The target was a DUF397 domain-containing protein from Pseudonocardiaceae, possibly a single domain of it: MTTDPRPHAPSRTGWFKSSFSPSQGGCVEVRFEAAAVLVRDTKDRGEGPTLTIDIAAWPGFLDEVTGIAPAGSNHALHIEPQDEGDVRLRAFDGTTLTYTATEWSAFTNGVAAGQFTLHPVA

The starting binder was a nanobody, numbered sequentially along its chain: DVQLVESGGGLVQAGGSLRLSCAASGFTFSDYIMYWGRQAPGKGREWVSGINAIVGRAAYASSVKGRFTISRDNAKNTLYLQMNNLKPEDTALYYCAKNKYDIYSGRSGADFAYWGQGTQVTVSS

A model of the two together, with the target as the first chain:
Amino acid sequence: MTTDPRPHAPSRTGWFKSSFSPSQGGCVEVRFEAAAVLVRDTKDRGEGPTLTIDIAAWPGFLDEVTGIAPAGSNHALHIEPQDEGDVRLRAFDGTTLTYTATEWSAFTNGVAAGQFTLHPVA
Amino acid sequence: DVQLVESGGGLVQAGGSLRLSCAASGFTFSDYIMYWGRQAPGKGREWVSGINAIVGRAAYASSVKGRFTISRDNAKNTLYLQMNNLKPEDTALYYCAKNKYDIYSGRSGADFAYWGQGTQVTVSS
């Protein structure tokens, strides 16, 4: 059995999600580009906002997501807890995505499992 | 009972080095994110560094980045902070802390719980 740090293969558009996310419903989707990481919500079907993170700021964002760095420490996105465990991601231009507690937990479990770490060029 | 016992502090000249240790017991050390924090006289607590339970990932406050290195030895249930090129402004009580939740809980974010009594670091000019 082979090990694969990305249990869900990227779509044909290069977007991928946590292996802990359900096959249906909303989730955090991520796309790696040369200078940026893009974040969107699957339930928007590509028609909603996309948050853009400088690639150099991605590791610091993940550090705050996992909790190895404190709230407010990353230089990419504001991570804003909401009622009932929902989480809002807010870019500095004011663009937001809001995830339910379940959607966010699936993402944080994927981050903790190394699924969103920048990989060496193969 | 969770216990965190810091050691390795002392008096050191500016430019010197110290290595702090934190002996942990009462929980499964390898399942938790661990932290170093410090408190200078008359100031609030300041996060210094955190380290993931997963291999090697650490983060640092900007004031110590490049000078301090956090590490852990899960076989010995011990957290370390190597402090190099120490400055008088590094003078503080240094303490380790454990995240309230293990890495499998589905919780995100830093939630500092269960910290030790601390070890004093004094850097003379």

The site comprised two stretches of the target: one running from helical Asp63 into a loop at Gly67 to Pro70, and a helical face from Trp104 to Ala113. All structures and binding outcomes here were computed, not measured.

Initially, binder Ile33, Tyr35, Trp47, Asn52 and Ala110 lay against the target loop, with Tyr35 hydrogen-bonded to the backbone of target Gly67. Binder Arg57 formed a salt bridge with target Asp63. In CDR3, Ser108 hydrogen-bonded to target Trp104, and Gly109 to the backbone of target Val65.

Due to the edits aspartate 102 to glutamate and tyrosine 104 to phenylalanine, both in CDR3, the predicted interaction was greatly reinforced. Neither residue at 102 held a steady contact, nor had the tyrosine, but Phe104 settled against target Phe20, Asn109, Ala112 and Ala113. Binder Trp47 also gained a hydrogen bond to the backbone of target Ile68. Losing the hydroxyl plausibly suited the largely nonpolar patch, though the edits were not separated. This mutant became the incumbent, the design on which further edits were made.

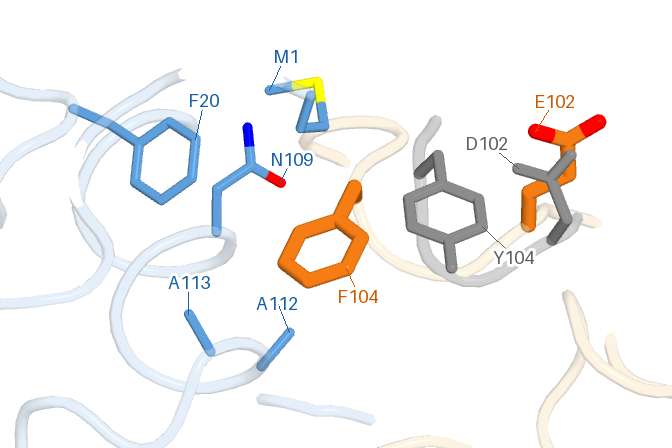
Tyrosine 104 to phenylalanine and aspartate 102 to glutamate, with old side chains gray, new ones orange, and target residues including Phe20, Asn109 and Ala112 blue. Here and below, any dashes link polar atoms that lie close in one sampled model; the text follows the consensus of the predictions, so the two can differ.

For the mutant with valine 55 to threonine and alanine 110 to leucine, the interface was predicted to bind better. Alanine had touched only target Gly67, whereas leucine also reached Ala69 and Pro70; position 55 remained marginal. Binder Asn52 gained a hydrogen bond to the backbone of target Ala112, which binder Ile103 now touched too. Neither edit could be credited alone, and both were carried forward.

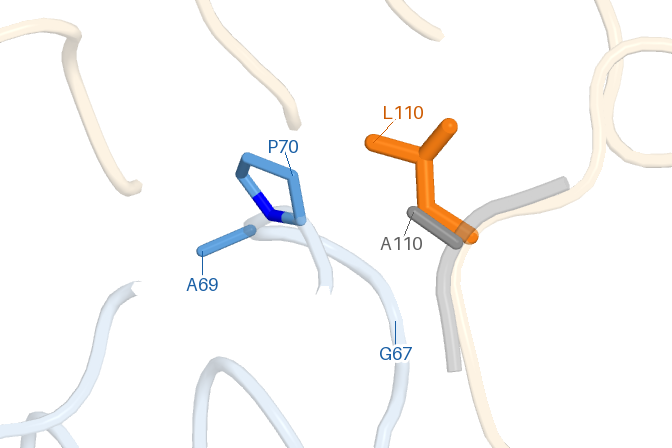
Alanine 110 to leucine, beside target Gly67, Ala69 and Pro70.

With glycine 106 to phenylalanine, the binder was expected to bind the target far less readily. The glycine backbone had hydrogen-bonded to target Ser105 and Asn109, while phenylalanine made no lasting contact. This part of CDR3 probably needed glycine's small size or flexibility to approach the helix. The incumbent stayed.

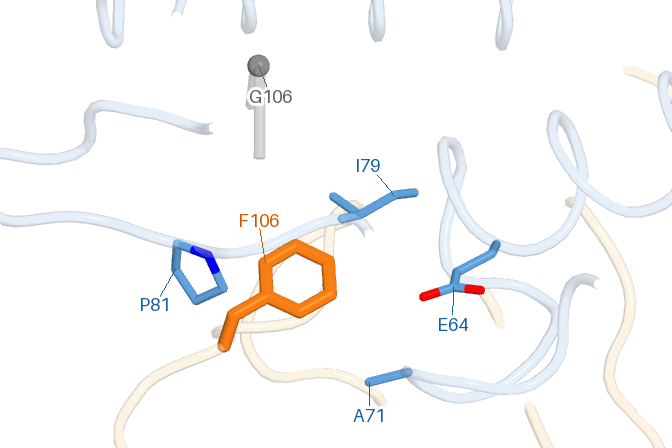
Glycine 106 to phenylalanine, with the old binder laid onto the new pose near target Glu64, Ala71, Ile79 and Pro81.

Carrying alanine 59 to glutamate and glycine 106 to tyrosine, the binder was severely impaired in predicted binding relative to the incumbent. It could not be placed reliably and was dropped. Binder Ala59 had rested against target Asp63 and Ile68, so glutamate may have met charge repulsion, while tyrosine again put a ring at 106.

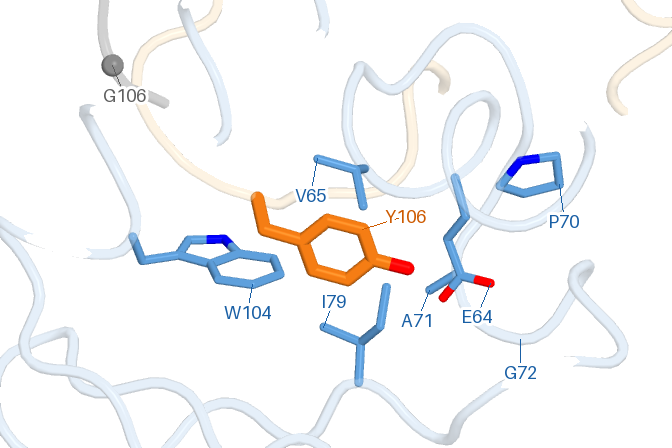
Glycine 106 to tyrosine, laid onto the earlier pose, with target residues including Glu64, Val65 and Trp104.

When isoleucine 103 to tyrosine and glycine 109 to alanine were introduced, the modelled complex was much weaker. Binder Ile103 had touched target Ala112, and binder Gly109 had bonded backbone to backbone with target Val65. Added bulk may have disturbed CDR3, but no trustworthy arrangement emerged to show how. Neither edit was kept.

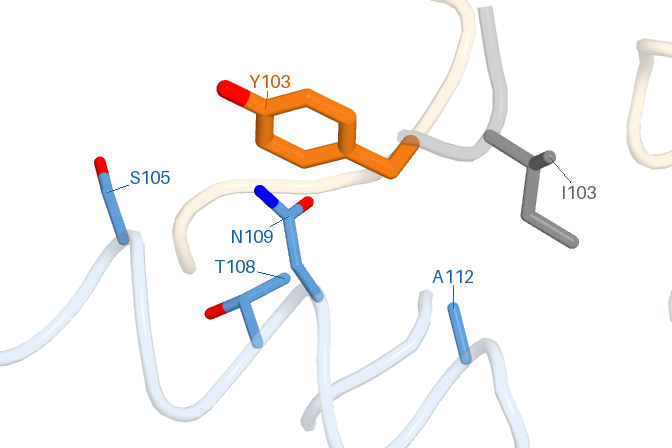
Isoleucine 103 to tyrosine, laid onto the earlier pose near target Ser105, Thr108, Asn109 and Ala112.

For the binder carrying alanine 58 to leucine, the computed association was disfavored relative to the incumbent, which stayed. Both side chains only grazed target Ile68. However, binder Asn52 and Ile103 lost their hold on target Ala112, and binder Ala59 left target Asp63. Despite new packing by binder Arg57 and Ser108, the larger residue seemed to shift the fit unfavorably.

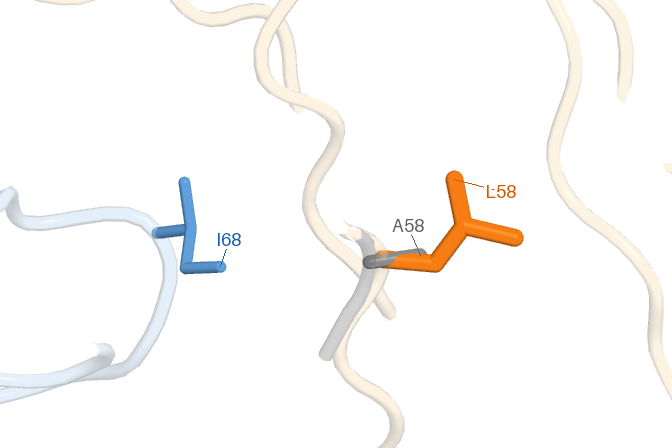
Alanine 58 to leucine, beside target Ile68.

Due to phenylalanine 104 to leucine, the predicted interaction was reinforced. Leucine kept target Asn109 but gave up the ring's contacts with Phe20, Ala112 and Ala113, while binder Ile54 gained target Ala113. A smaller hydrophobic side chain may have let CDR2 settle against the helix, so a residue's own contacts need not tell the whole story. This mutant became the incumbent.

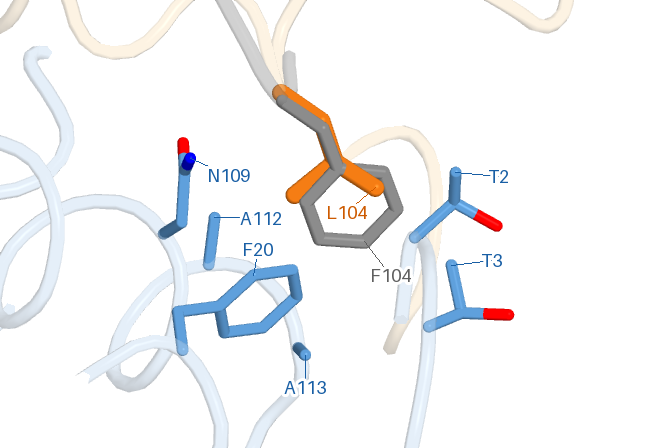
Phenylalanine 104 to leucine, with target residues including Phe20, Asn109, Ala112 and Ala113.

For the mutant with glycine 50 to lysine and asparagine 99 to leucine, the interface was predicted to bind far worse. Binder Gly50 had just brushed target Ile68, and binder Asn99 had no steady partner. Lysine may have lacked room, but without a dependable model the cause remained open. Both edits were discarded.

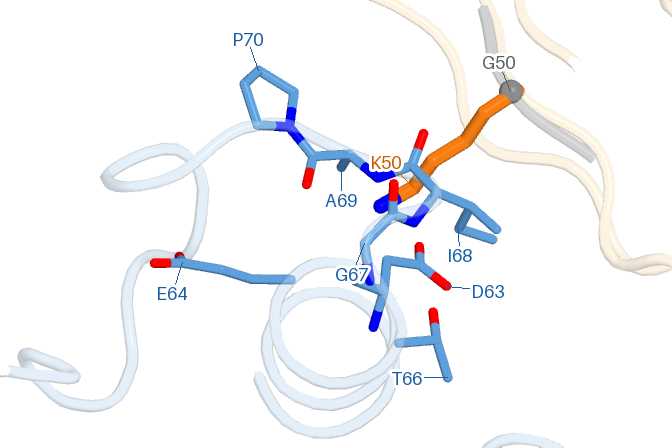
Glycine 50 to lysine, laid onto the earlier pose near target Asp63, Gly67 and Ile68.

With leucine 104 to aspartate, the binder was expected to bind much less readily. Leucine had leaned on target Asn109, whereas the mutant found no convincing position. Burying a carboxylate near a largely nonpolar patch would mean stripping away its water with little in return, a likely reason for the loss. Leucine stayed.

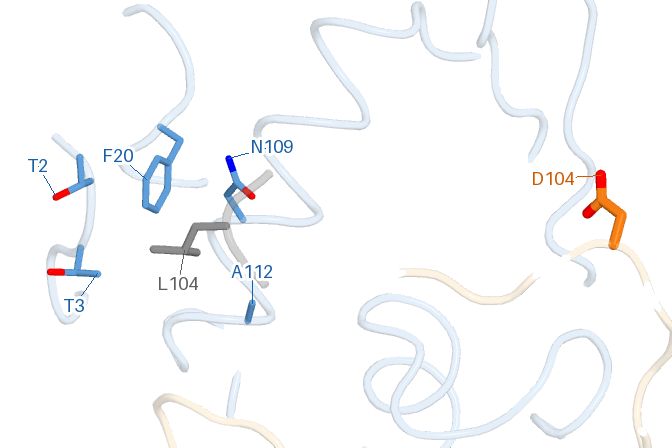
Leucine 104 to aspartate, laid onto the earlier pose near target Phe20, Asn109 and Ala112.

Carrying leucine 104 to asparagine and leucine 110 to histidine, the binder was greatly impaired in modelled binding. Asparagine only skimmed target Asn109, and binder Trp47 lost its packing against target Ile68. Histidine covered target Gly67, Ala69 and Pro70 and hydrogen-bonded to the Gly67 backbone, yet this did not rescue the pair. Polarity at 104 was again a suspect, and the incumbent stood.

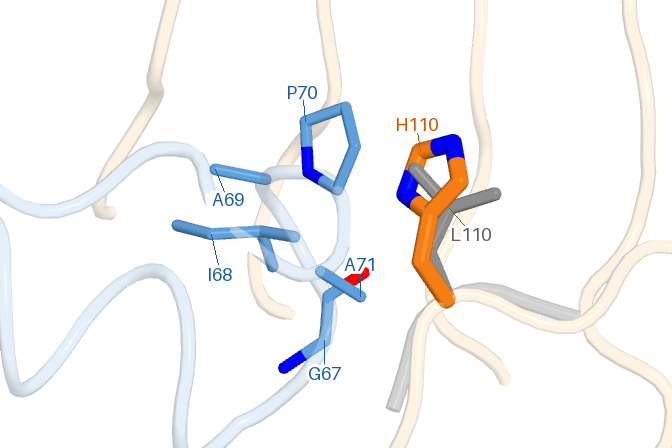
Leucine 110 to histidine, beside target Gly67 through Ala71.

When leucine 110 to glycine was introduced, the predicted complex was about as tight as before. Glycine lost target Pro70 and scarcely met Gly67. Binder Ser108 traded target Trp104 and Thr108 for a hydrogen bond to the backbone of target Val65, and binder Gly109 gained a backbone bond with target Thr66. These bonds may have offset the lost packing, or leucine may have contributed little. The incumbent was retained.

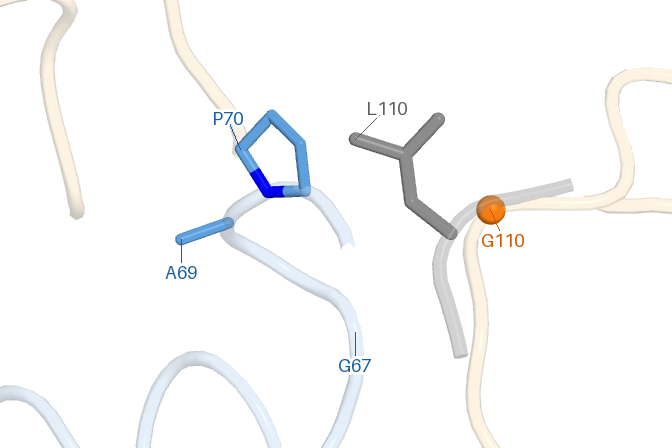
Leucine 110 to glycine, beside target Gly67, Ala69 and Pro70.

For the binder carrying glycine 50 to tyrosine and isoleucine 54 to valine, the computed association was strongly disfavored. Its placement was uncertain, and it was set aside. A ring at 50 might have crowded target Ile68, while the shorter valine might have lost isoleucine's contact with target Ala113.

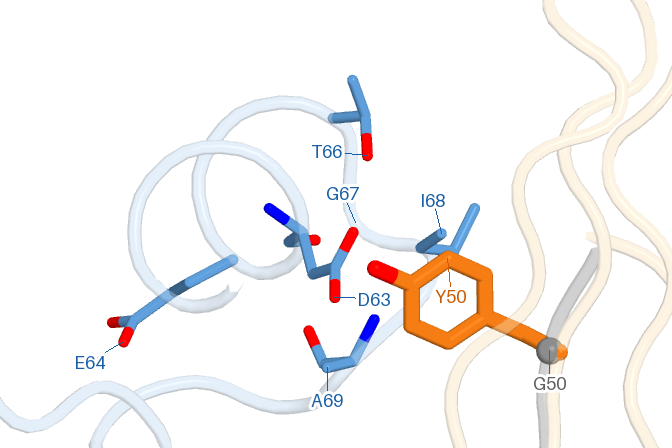
Glycine 50 to tyrosine, laid onto the earlier pose near target Asp63, Gly67 and Ile68.

Due to leucine 104 to tyrosine and leucine 110 to alanine, both reversions, the predicted interaction was undermined. Tyrosine this time reached target Phe20, Asn109, Ala112 and Ala113, but binder Ile54 lost target Ala113, consistent with a ring keeping CDR2 away. Alanine gave up target Pro70, and binder Trp47 lost packing with target Ile68. Either edit could have contributed, and both leucines stayed.

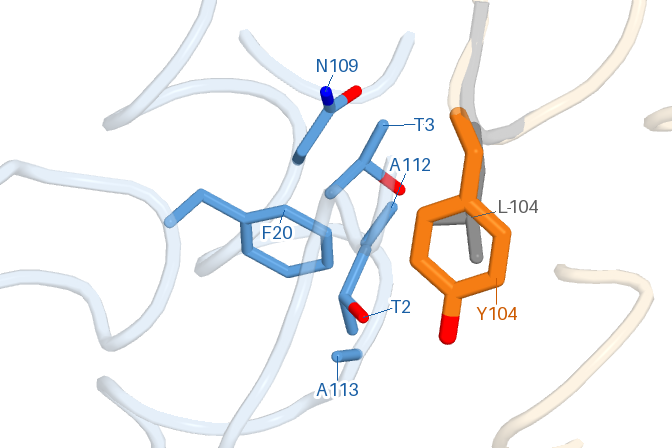
Leucine 104 to tyrosine, with target residues including Phe20, Asn109, Ala112 and Ala113.

For the mutant with isoleucine 33 to serine and glycine 106 to threonine, the interface was predicted to bind much worse. No reliable complex emerged, and neither edit was kept. Serine probably sacrificed hydrophobic contact with target Ile68, while branched threonine may have disrupted the backbone bonds to target Ser105 and Asn109.

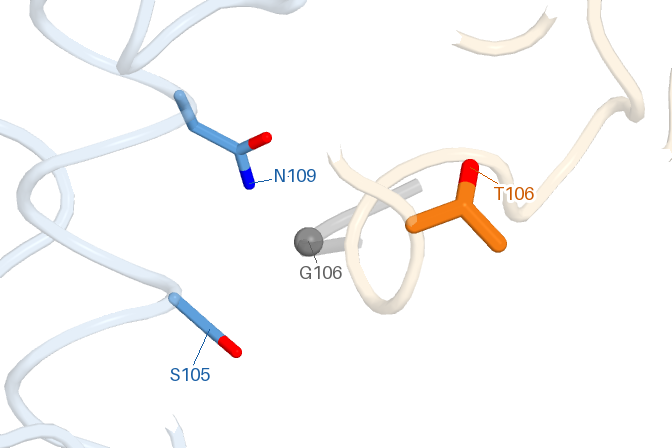
Glycine 106 to threonine, laid onto the earlier pose near target Ser105 and Asn109.

With isoleucine 33 to alanine and isoleucine 103 to tyrosine, the binder was expected to bind far less readily. Alanine hardly reached target Ile68, where isoleucine had rested. Tyrosine preserved contact with target Ala112, but binder Asn52 lost its hydrogen bond there. Either loss might have outweighed new packing by binder Arg57 and Ser108. The incumbent remained.

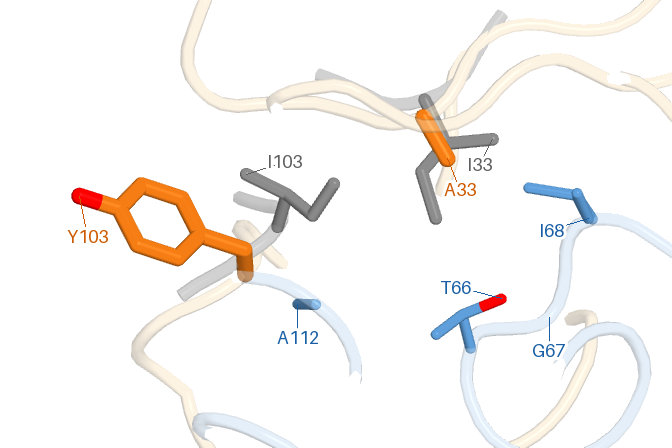
Isoleucine 33 to alanine and isoleucine 103 to tyrosine, with target Thr66, Gly67, Ile68 and Ala112.

Carrying glycine 50 to alanine and serine 105 to lysine, the binder was severely impaired in predicted binding. The original residues had lightly touched target Ile68 and Asn109, respectively. The mutant had no dependable placement to explain the loss and was dropped. Every enlargement at 50 had fared badly, though always alongside another edit.

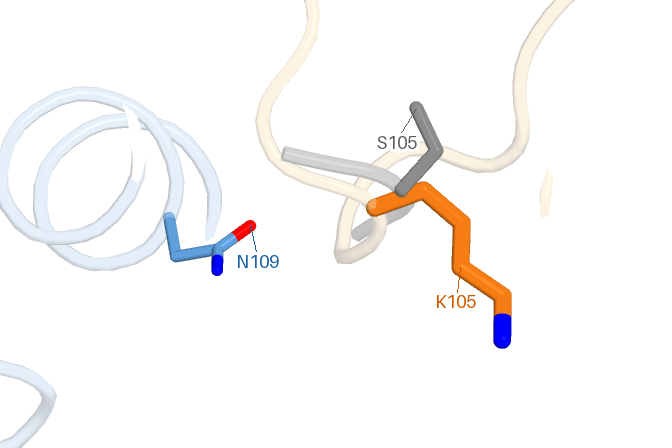
Serine 105 to lysine, beside target Asn109.

When asparagine 99 to arginine and leucine 104 to aspartate were introduced, the modelled complex was far weaker. Its geometry was unreliable, as when aspartate alone had replaced the leucine beside target Asn109. A positive charge at 99, previously without a steady contact, offered no evident rescue. The incumbent held.

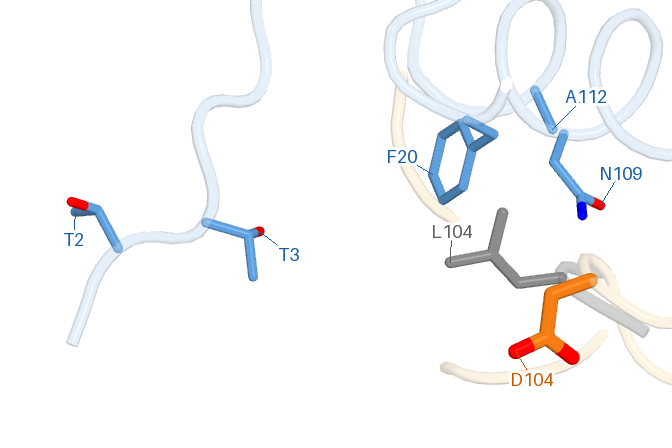
Leucine 104 to aspartate, with target residues including Phe20, Asn109 and Ala112.

For the binder carrying tyrosine 35 to phenylalanine and glycine 109 to glutamate, the computed association was disfavored relative to the incumbent. Phenylalanine still lay against target Gly67 and Ile68 but lacked the hydroxyl that had bonded to the Gly67 backbone. Glutamate lost glycine's faint contacts with target Glu64 to Gly67, and binder Ser108 shifted from target Trp104 and Thr108 to Val65 and Thr66. The effects could not be separated, and neither edit was kept.

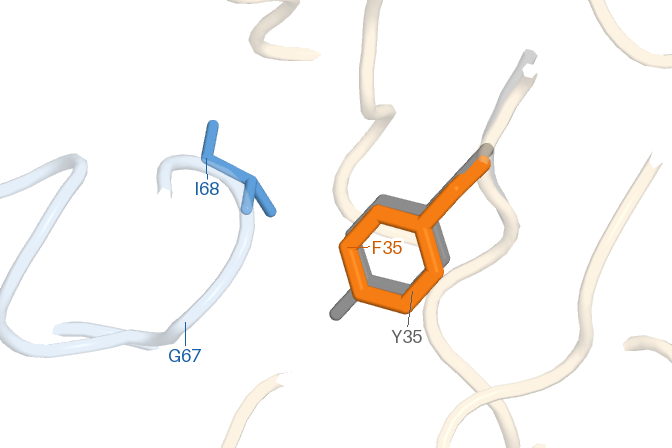
Tyrosine 35 to phenylalanine, beside target Gly67 and Ile68.

The best design overall carried valine 55 to threonine, aspartate 102 to glutamate, tyrosine 104 to leucine and alanine 110 to leucine. Its interface was modelled with confidence, and it was predicted to bind far better than the start.

Its sequence was: DVQLVESGGGLVQAGGSLRLSCAASGFTFSDYIMYWGRQAPGKGREWVSGINAITGRAAYASSVKGRFTISRDNAKNTLYLQMNNLKPEDTALYYCAKNKYEILSGRSGLDFAYWGQGTQVTVSS

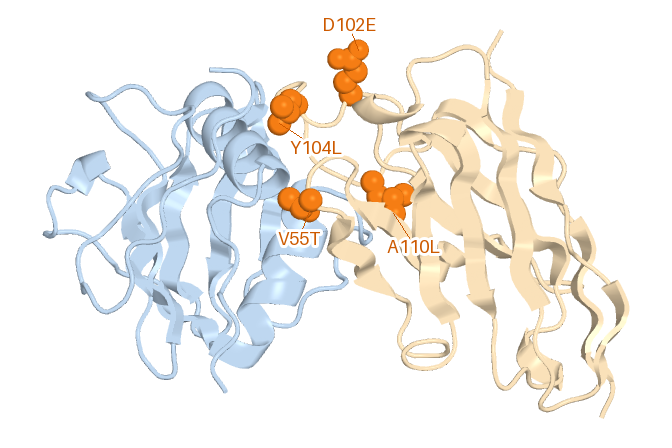
The whole final complex, with the target pale blue, the binder pale orange and side chains that differ from the start as orange spheres.

The predictions favored a binder that held both stretches of the target. Around the target loop, that meant hydrophobic Ile33, plus Tyr35 and Trp47, aromatics able to hydrogen-bond to its backbone. Beside target Asp63, the best binder kept positively charged Arg57 and small Ala59. Along the target helix, it used Asn52, Ser108 and the Gly106 backbone for hydrogen bonds, and Ile54, Ile103 and Leu104 for nonpolar contact.

The clearest preferences in the binder were a medium-sized hydrophobic residue at 104, glycine at 106 and alanine over leucine at 58. Position 110 accepted leucine or glycine, and the value of Thr55 and Glu102 was never isolated. The predictions disfavored negative charge at 104 and bulk at 106. Less certainly, because the evidence came from paired edits, they also argued against a polar residue at 104, shrinking Ile33, removing the Tyr35 hydroxyl, or enlarging Gly50, Ile103 or Gly109.